The target is the Pseudomonas protein activator of alkane oxidation, PraB.

Target sequence: MNPYGTALKILALLGLGIWSLASSAFTPWGPFTATGPLTVKYNPALPAATCTLTVHGLANGGVAQLHAATIGGANPICSTVAAQGLPWGWQPTSATAVNFSGMSIRIGTVTCGTGATVLATSWSNAGNSLSASSQPLGGCTLQSLTLTTSPALTLP

Starting minibinder sequence: DRKYNAYEILMVLLAFQKELNEKNGGSKDDLAKQFDFFVEFIIELSKKGDKFSADEILKSFEEFRKEKGKKKFSEEFKKSFYEFIEKYEKENQ

Structure prediction before any mutation:
Amino acid sequence: MNPYGTALKILALLGLGIWSLASSAFTPWGPFTATGPLTVKYNPALPAATCTLTVHGLANGGVAQLHAATIGGANPICSTVAAQGLPWGWQPTSATAVNFSGMSIRIGTVTCGTGATVLATSWSNAGNSLSASSQPLGGCTLQSLTLTTSPALTLP
Amino acid sequence: DRKYNAYEILMVLLAFQKELNEKNGGSKDDLAKQFDFFVEFIIELSKKGDKFSADEILKSFEEFRKEKGKKKFSEEFKKSFYEFIEKYEKENQ
């Protein structure tokens, strides 16, 4: 009879259960806007274009769905850019990582991304932001993206 | 006087076309198609040299358009282009 051995085993099982309950989920739930620079290399003969992407989304059930997107900016190319394939999704994979699914834009008539596209992004609670570095975006290259939310979202 | 590289030409042409579309009620889809046409032109123009004057741009673009079955620019259009170039250069001093 060893009551300390039994109590230790129960605490170890509860500890494992606590760790398995930790999930990465956006809070608070509700509508939000995110905005910031988007830089895409869409034609090998031209420099990458930088525009301002603004998305409107709903955080719900730990993920976010982006239902509207607009692209603007001072560069004349940005007037030819349109969002496609909405809604897009943000699915957290950790406290600092988010899968950005389905992003697609059209630059002129060139399509960058599809419904099957998944961008690997980093999340910062301190910056209240999602960011991506150079990676494929369909037939294009996403060079950088940084979107800051309002109101602030967090991944615990 | 001033010479433009391929990318500067693309920016100038697109800014000019955007202004024309706003005056004439052109759609965003129309501008996107015109952008593709300008990119095609810029790629071909780059094979001929590194920098071009406004006169060379207009002449080369008219030749490119002729090869695509398009009509020559009117004298009124050419005047508008040169006026736009002058404005553009003043604003980007």
């Amino acid at each position: 009879m060893n009551p300390y051995g039994t109590a230790l085993k129960i605490l170890a099982l509860l500890g494992l259960g606590i760790w398995s309950l930790a999930s990465s989920a956006f809070t608070p739930w509700g509508p939000f806007t995110a905005t910031g620079p988007l830089t895409v290399k869409y034609n090998p003969a031209l420099p990458a274009a930088t525009c301002t992407l603004t998305v409107h989304g709903l955080a719900n059930g730990g993920v976010a769905q982006l239902h509207a997107a607009t692209i603007g900016g001072a560069n004349p190319i940005c007037s030819t850019v349109a969002a496609q394939g909405l809604p897009w999704g943000w699915q957290p994979t950790s406290a600092t990582a988010v899968n950005f699914s389905g992003m697609s834009i059209r630059i002129g008539t060139v399509t960058c991304g599809t419904g099957a596209t998944v961008l690997a992004t980093s999340w910062s609670n301190a910056g209240n932001s999602l960011s991506a570095s150079s990676q494929p975006l369909g037939g294009c290259t996403l060079q950088s993206l940084t979107l800051t939310t309002s109101p602030a979202l967090t991944l615990p | 006087d001033r010479k433009y590289n391929a990318y500067e030409i693309l920016m100038v042409l697109l800014a000019f076309q955007k202004e024309l579309n706003e005056k004439n009620g052109g759609s965003k889809d129309d501008l996107a198609k015109q952008f593709d046409f300008f990119v095609e032109f810029i790629i071909e123009l780059s094979k001929k040299g590194d920098k071009f004057s406004a006169d060379e741009i207009l002449k080369s673009f008219e030749e490119f358009r002729k090869e695509k079955g398009k009509k020559k620019f009117s004298e009124e259009f050419k005047k508008s282009f040169y006026e736009f170039i002058e404005k553009y250069e003043k604003e980007n001093q």

All structures and binding effects described here are computed, and confirming them would take experiments.

The first step changes binder Leu31 to Asn and Ala32 to Gln, both in helix 2, and the variant ranks far worse than the starting design, which remains the baseline. Leu31 originally rests against target Ser79 and Thr80, and Ala32 against target Gly108. The variant cannot be placed reliably, so lost nonpolar contact and crowding are only possible explanations.

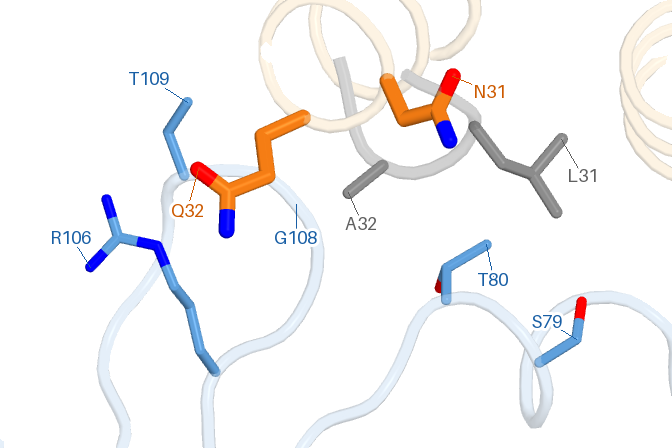
Binder Leu31 to Asn and Ala32 to Gln (old side chains gray, new orange), with target Ser79, Thr80 and Gly108 in blue. Dashes in these pictures mark polar contacts in a single prediction; the text counts only contacts that most of the models share.

Changing Leu14 to Ile and Ala32 to Lys makes predicted binding much weaker. In the baseline, Leu14 of helix 1 meets target Pro76, Ile77 and Thr80. Isoleucine branches closer to the backbone and lysine is long and charged, so either might fit poorly, though the new arrangement is uncertain.

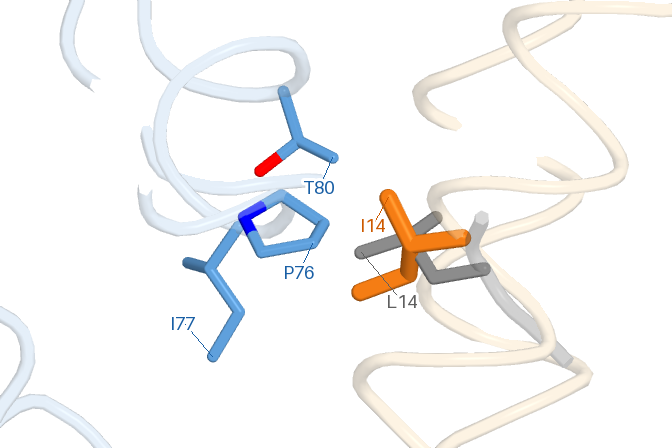
Binder Leu14 to Ile, with target Pro76, Ile77 and Thr80.

With Leu31 to Tyr and Ala32 to Asn, the design is far less likely to bind, by the model. No dependable pose emerges. Both side chains grow, which may leave too little room beside target Ser79, Thr80 and Gly108.

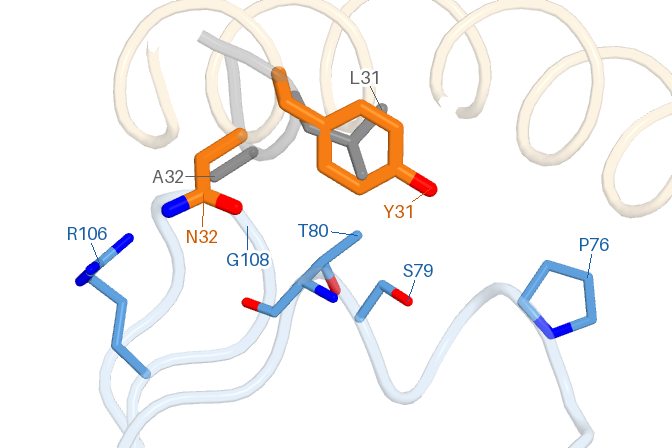
Binder Leu31 to Tyr and Ala32 to Asn, with target Ser79, Thr80 and Gly108.

The next step takes Phe35 to Leu and Val39 to Ile in helix 2, and predicted affinity decreases sharply. The baseline ring touches target Tyr42, Ile77, Thr80, Ile107 and Gly108, while the valine meets target Leu46. Both replacements remain hydrophobic, and without a reliable pose the loss cannot be traced to either.

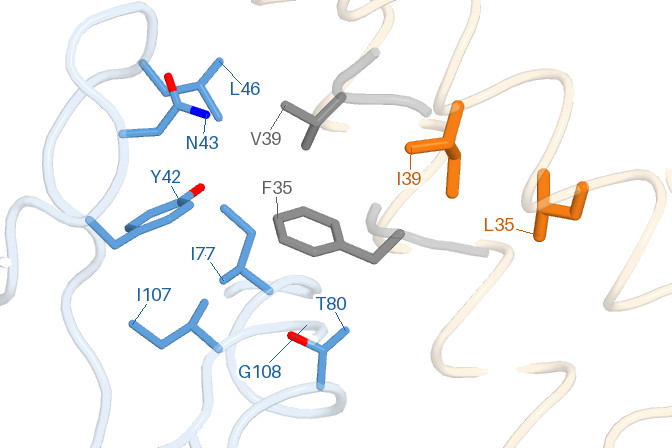
Binder Phe35 to Leu and Val39 to Ile, overlaid on the baseline pose near target Tyr42, Leu46 and Ile77.

Pairing Ala15 to Ser in helix 1 with Lys59 to Glu in helix 3 gives a design that ranks far worse. Ala15 only grazes target Pro76, and binder Lys59, whose charge is reversed, has no lasting target contact. The variant's placement is uncertain, and these contacts do not explain the drop.

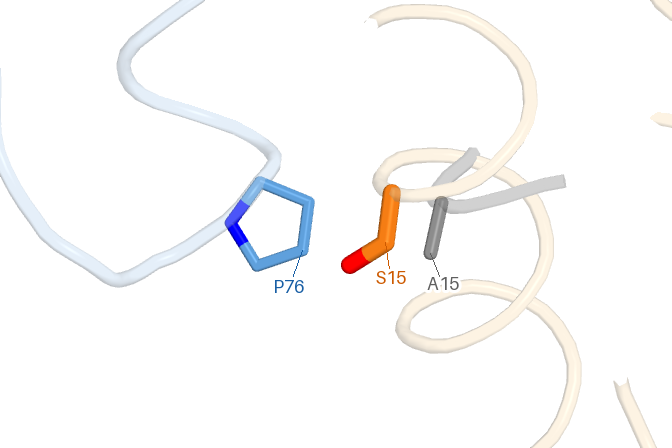
Binder Ala15 to Ser, overlaid on the baseline pose beside target Pro76.

After Leu14 to Met and Asp29 to Leu, predicted binding is weaker. Asp29, in helix 2, forms a salt bridge with target Arg106 that leucine cannot make, and methionine brings a more flexible chain to the position facing target Pro76 and Ile77. Either could contribute, but the pose is unresolved.

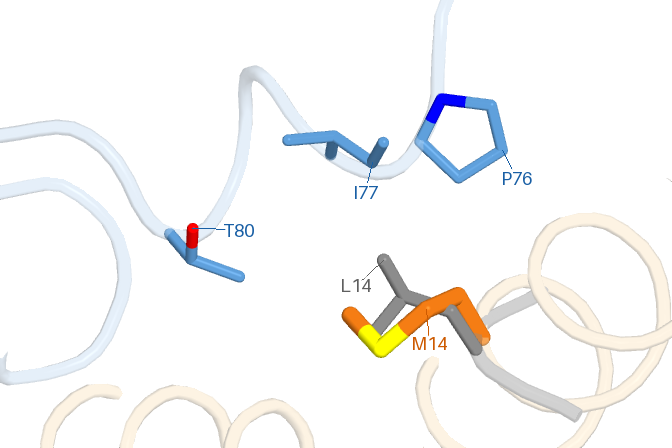
Binder Leu14 to Met, with target Pro76, Ile77 and Thr80.

Changing Ile9 to Thr and Ala15 to Ser, both in helix 1, greatly increases predicted affinity, and both substitutions enter the baseline. Position 9 makes no persistent target contact before or after, and serine grazes target Pro76 as alanine did. Elsewhere, binder Lys28 gains a hydrogen bond to the backbone of target Ser79, so the benefit may be indirect. Ser15 also appears in the unfavorable pair with Glu59, suggesting that the accompanying substitution matters.

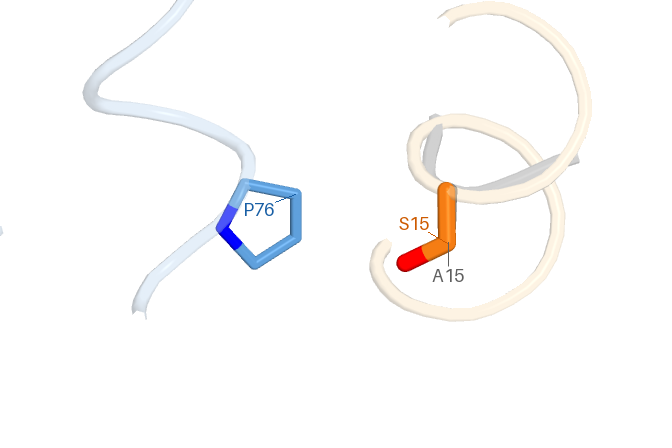
Binder Ala15 to Ser, with target Pro76.

The variant carrying Phe35 to Leu and Phe77 to Tyr ranks better and becomes the baseline. The smaller leucine keeps contact with target Ile77 and Thr80 but gives up target Tyr42 and Gly108. Binder position 77, in helix 4, has no stable target contact with either ring. Target Thr80 also gains contact with binder Lys28 and loses it with binder Leu14. An aromatic ring at position 35 thus appears dispensable in this background, although neither substitution can be credited alone.

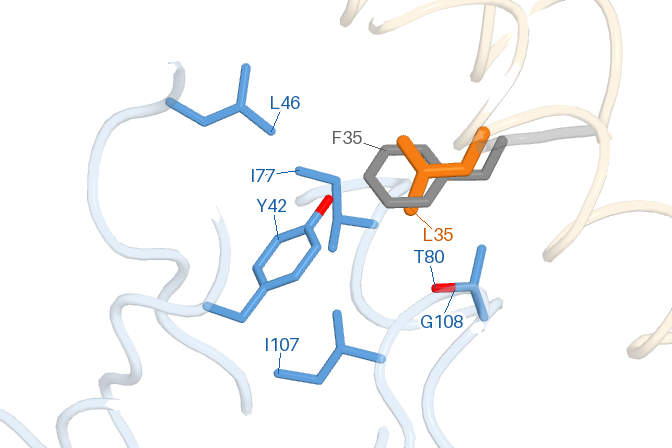
Binder Phe35 to Leu, with target Tyr42, Ile77, Thr80 and Gly108.

Taking Ser15 to Ile and Ala32 to His decreases predicted affinity, so the baseline stands. Ile15 lies more fully against target Pro76, and His32 reaches target Thr80 and Arg106 as well as Gly108. However, binder Asp29 loses its salt bridge, and binder Lys28 loses both its contact with target Thr80 and its baseline hydrogen bond to the backbone of target Val81. These losses may outweigh the added packing.

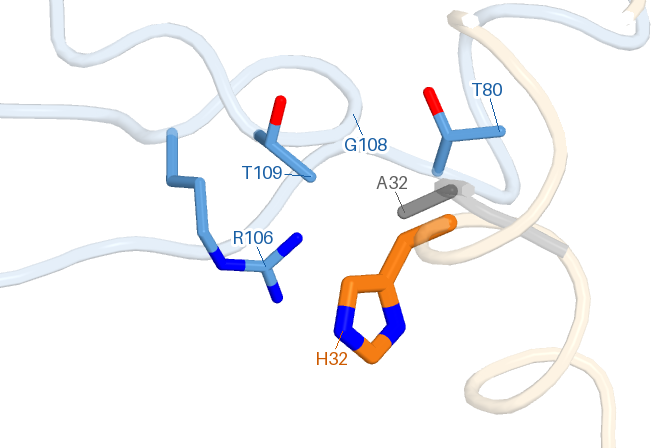
Binder Ala32 to His, with target Thr80, Arg106 and Gly108.

With Leu10 to Ala and Leu14 to Ile in helix 1, the model finds binding far less likely. Leu10 normally covers target Leu46, and Leu14 meets target Pro76 and Ile77. Shortening one side chain and reshaping the other plausibly erodes this hydrophobic face, though there is no trustworthy pose to show it.

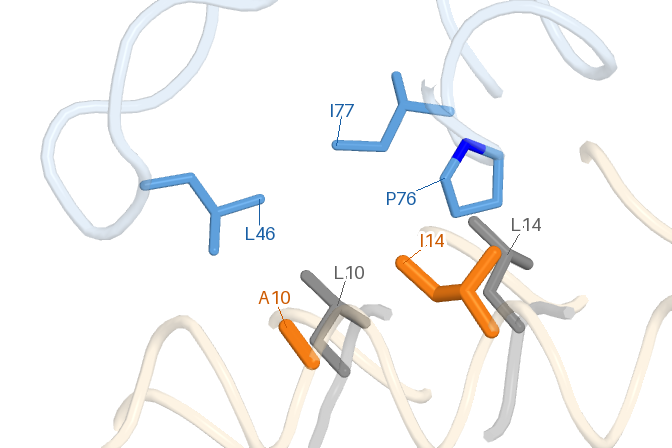
Binder Leu10 to Ala and Leu14 to Ile, with target Leu46, Pro76 and Ile77.

A step combining Tyr7 to Ser with Leu14 to Ile ranks far worse. Tyr7, in helix 1, lies against target Pro47 and hydrogen-bonds to target Asn75, whereas serine only brushes the proline and loses the bond. Ile14 retains target Pro76 but not Ile77. Keeping a hydroxyl or a hydrophobic group seems insufficient without the original reach and shape.

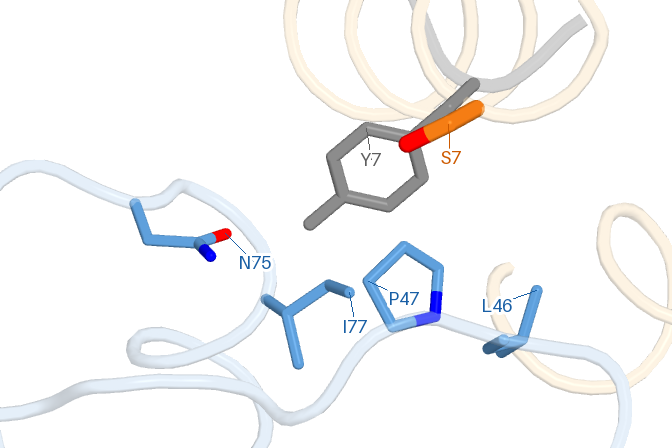
Binder Tyr7 to Ser, with target Pro47 and Asn75.

Substituting Ala32 to Gln and Ile43 to Trp in helix 2 leaves predicted binding much weaker. Glutamine keeps target Gly108 and adds contact with target Thr80, including a hydrogen bond to its backbone. The bulky tryptophan loses the contact that isoleucine makes with target Ala45. That loss may matter, but the contacts do not readily explain so large a decline.

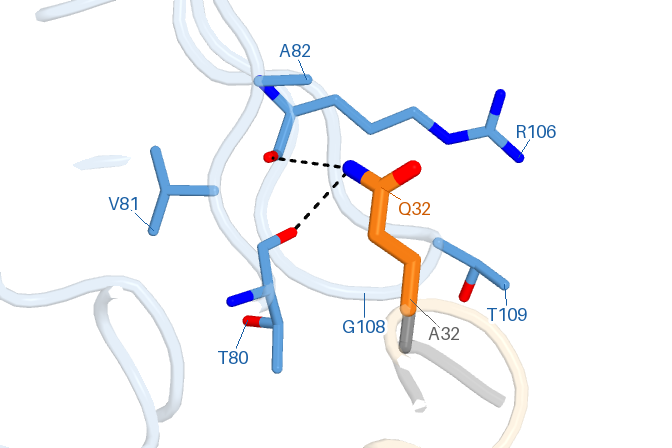
Binder Ala32 to Gln, with target Thr80 and Gly108.

On changing Lys28 to His and Ala32 to Met in helix 2, predicted affinity decreases steeply. His28 still touches target Thr80 and hydrogen-bonds to the backbones of target Ser79 and Val81, while Met32 spreads across target Thr80, Arg106 and Gly108. The added contacts leave the result unexplained, although losing lysine's charge or accommodating methionine might carry a cost.

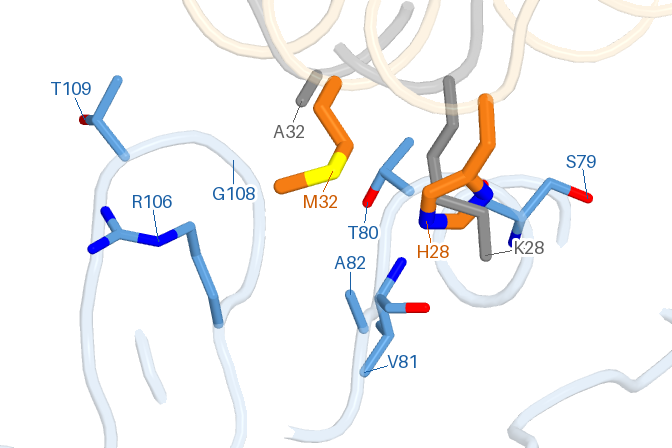
Binder Lys28 to His and Ala32 to Met, with target Ser79, Thr80, Val81, Arg106 and Gly108.

Met11 to Ser together with Leu14 to Pro makes the design far less likely to bind, by the model. Both original residues sit against target Pro76 and Ile77, and the variant has no well-defined placement. Serine removes nonpolar surface, and proline, lacking a backbone amide hydrogen, probably disturbs helix 1.

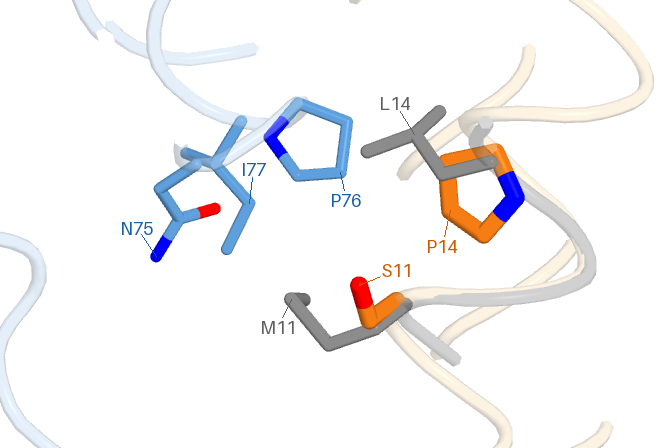
Binder Met11 to Ser and Leu14 to Pro, overlaid on the baseline pose near target Pro76 and Ile77.

The conservative pair Asp29 to Glu and Val39 to Leu ranks worse. The salt bridge to target Arg106 and the contact with target Leu46 both survive, but binder Ile43 no longer meets target Ala45. The longer side chains may shift how helix 2 sits.

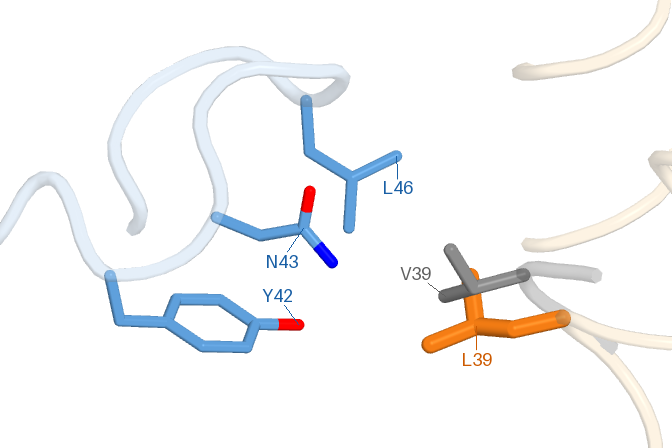
Binder Val39 to Leu, with target Tyr42, Asn43 and Leu46.

For Leu14 to Trp with Leu35 to Ile, predicted binding is far weaker. The baseline leucines approach target Ile77 from different helices. A large ring and altered branching could disrupt this shared packing, but the variant's pose is too uncertain to tell.

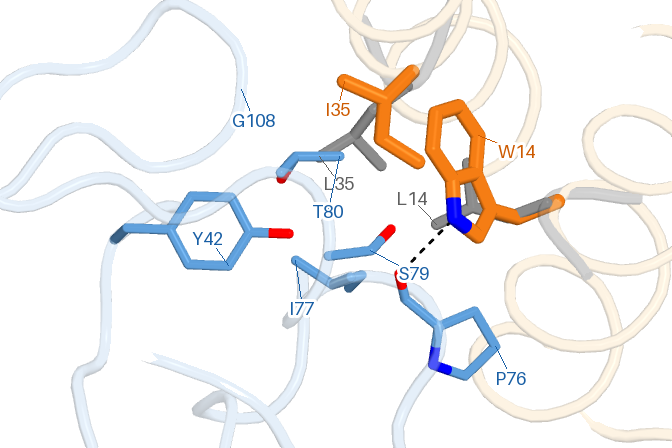
Binder Leu14 to Trp and Leu35 to Ile, with target Pro76, Ile77 and Thr80.

Changing Thr9 to Val in helix 1 and Phe52 to Tyr in a loop leaves predicted affinity essentially unchanged, and the baseline is kept. Neither position engages the target consistently before or after, which fits the neutral result.

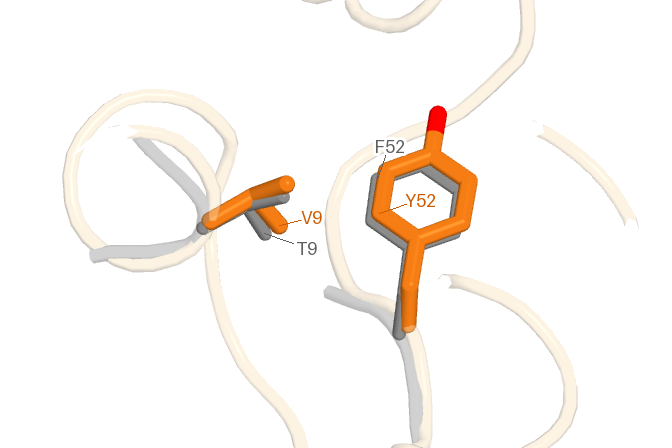
Binder Thr9 to Val and Phe52 to Tyr, with no target residue near enough to draw.

The best design overall carries Ile9 to Thr, Ala15 to Ser, Phe35 to Leu and Phe77 to Tyr. It ranks far better than the start, and its interface is predicted with confidence.

Final sequence: DRKYNAYETLMVLLSFQKELNEKNGGSKDDLAKQLDFFVEFIIELSKKGDKFSADEILKSFEEFRKEKGKKKFSEEYKKSFYEFIEKYEKENQ

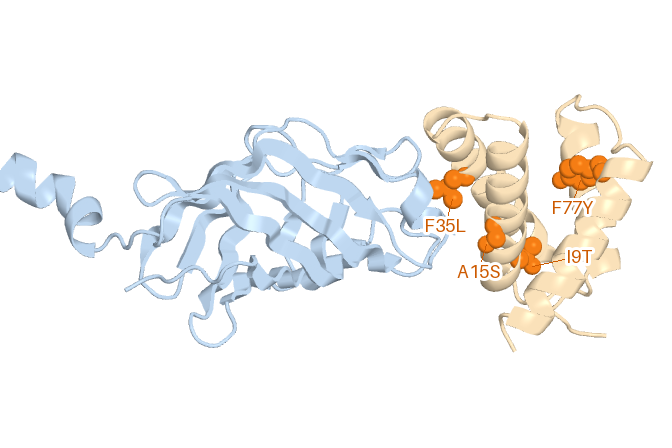
The final complex, with the target pale blue, the binder pale orange and side chains that differ from the start as orange spheres.

Against PraB, the predictions favor a closely fitted, largely hydrophobic face on two binder helices. On helix 1, they favor Tyr7 reaching target Pro47 and Asn75, Leu10 against target Leu46, and Met11 and Leu14 over target Pro76 and Ile77. On helix 2, they favor aliphatic side chains: Leu31 at target Ser79 and Thr80, a small Ala32 at target Gly108, Leu35 at target Ile77 and Thr80, Val39 at target Leu46, and Ile43 at target Ala45. Polar binder residues complete the interface, with Lys18 hydrogen-bonded to target Ser79, Lys28 to the backbone of target Val81 and Asp36 to target Thr109, and with Asp29 salt-bridged to target Arg106.

Because every step pairs two substitutions, preferences at single positions are inferences. Still, every variant that enlarges binder Ala32 or Val39, or replaces binder Leu14, ranks worse. The predictions also argue against trimming the contact residues of helix 1, placing proline within it, or giving up the salt bridge, and they do not reward extra contacts for their own sake.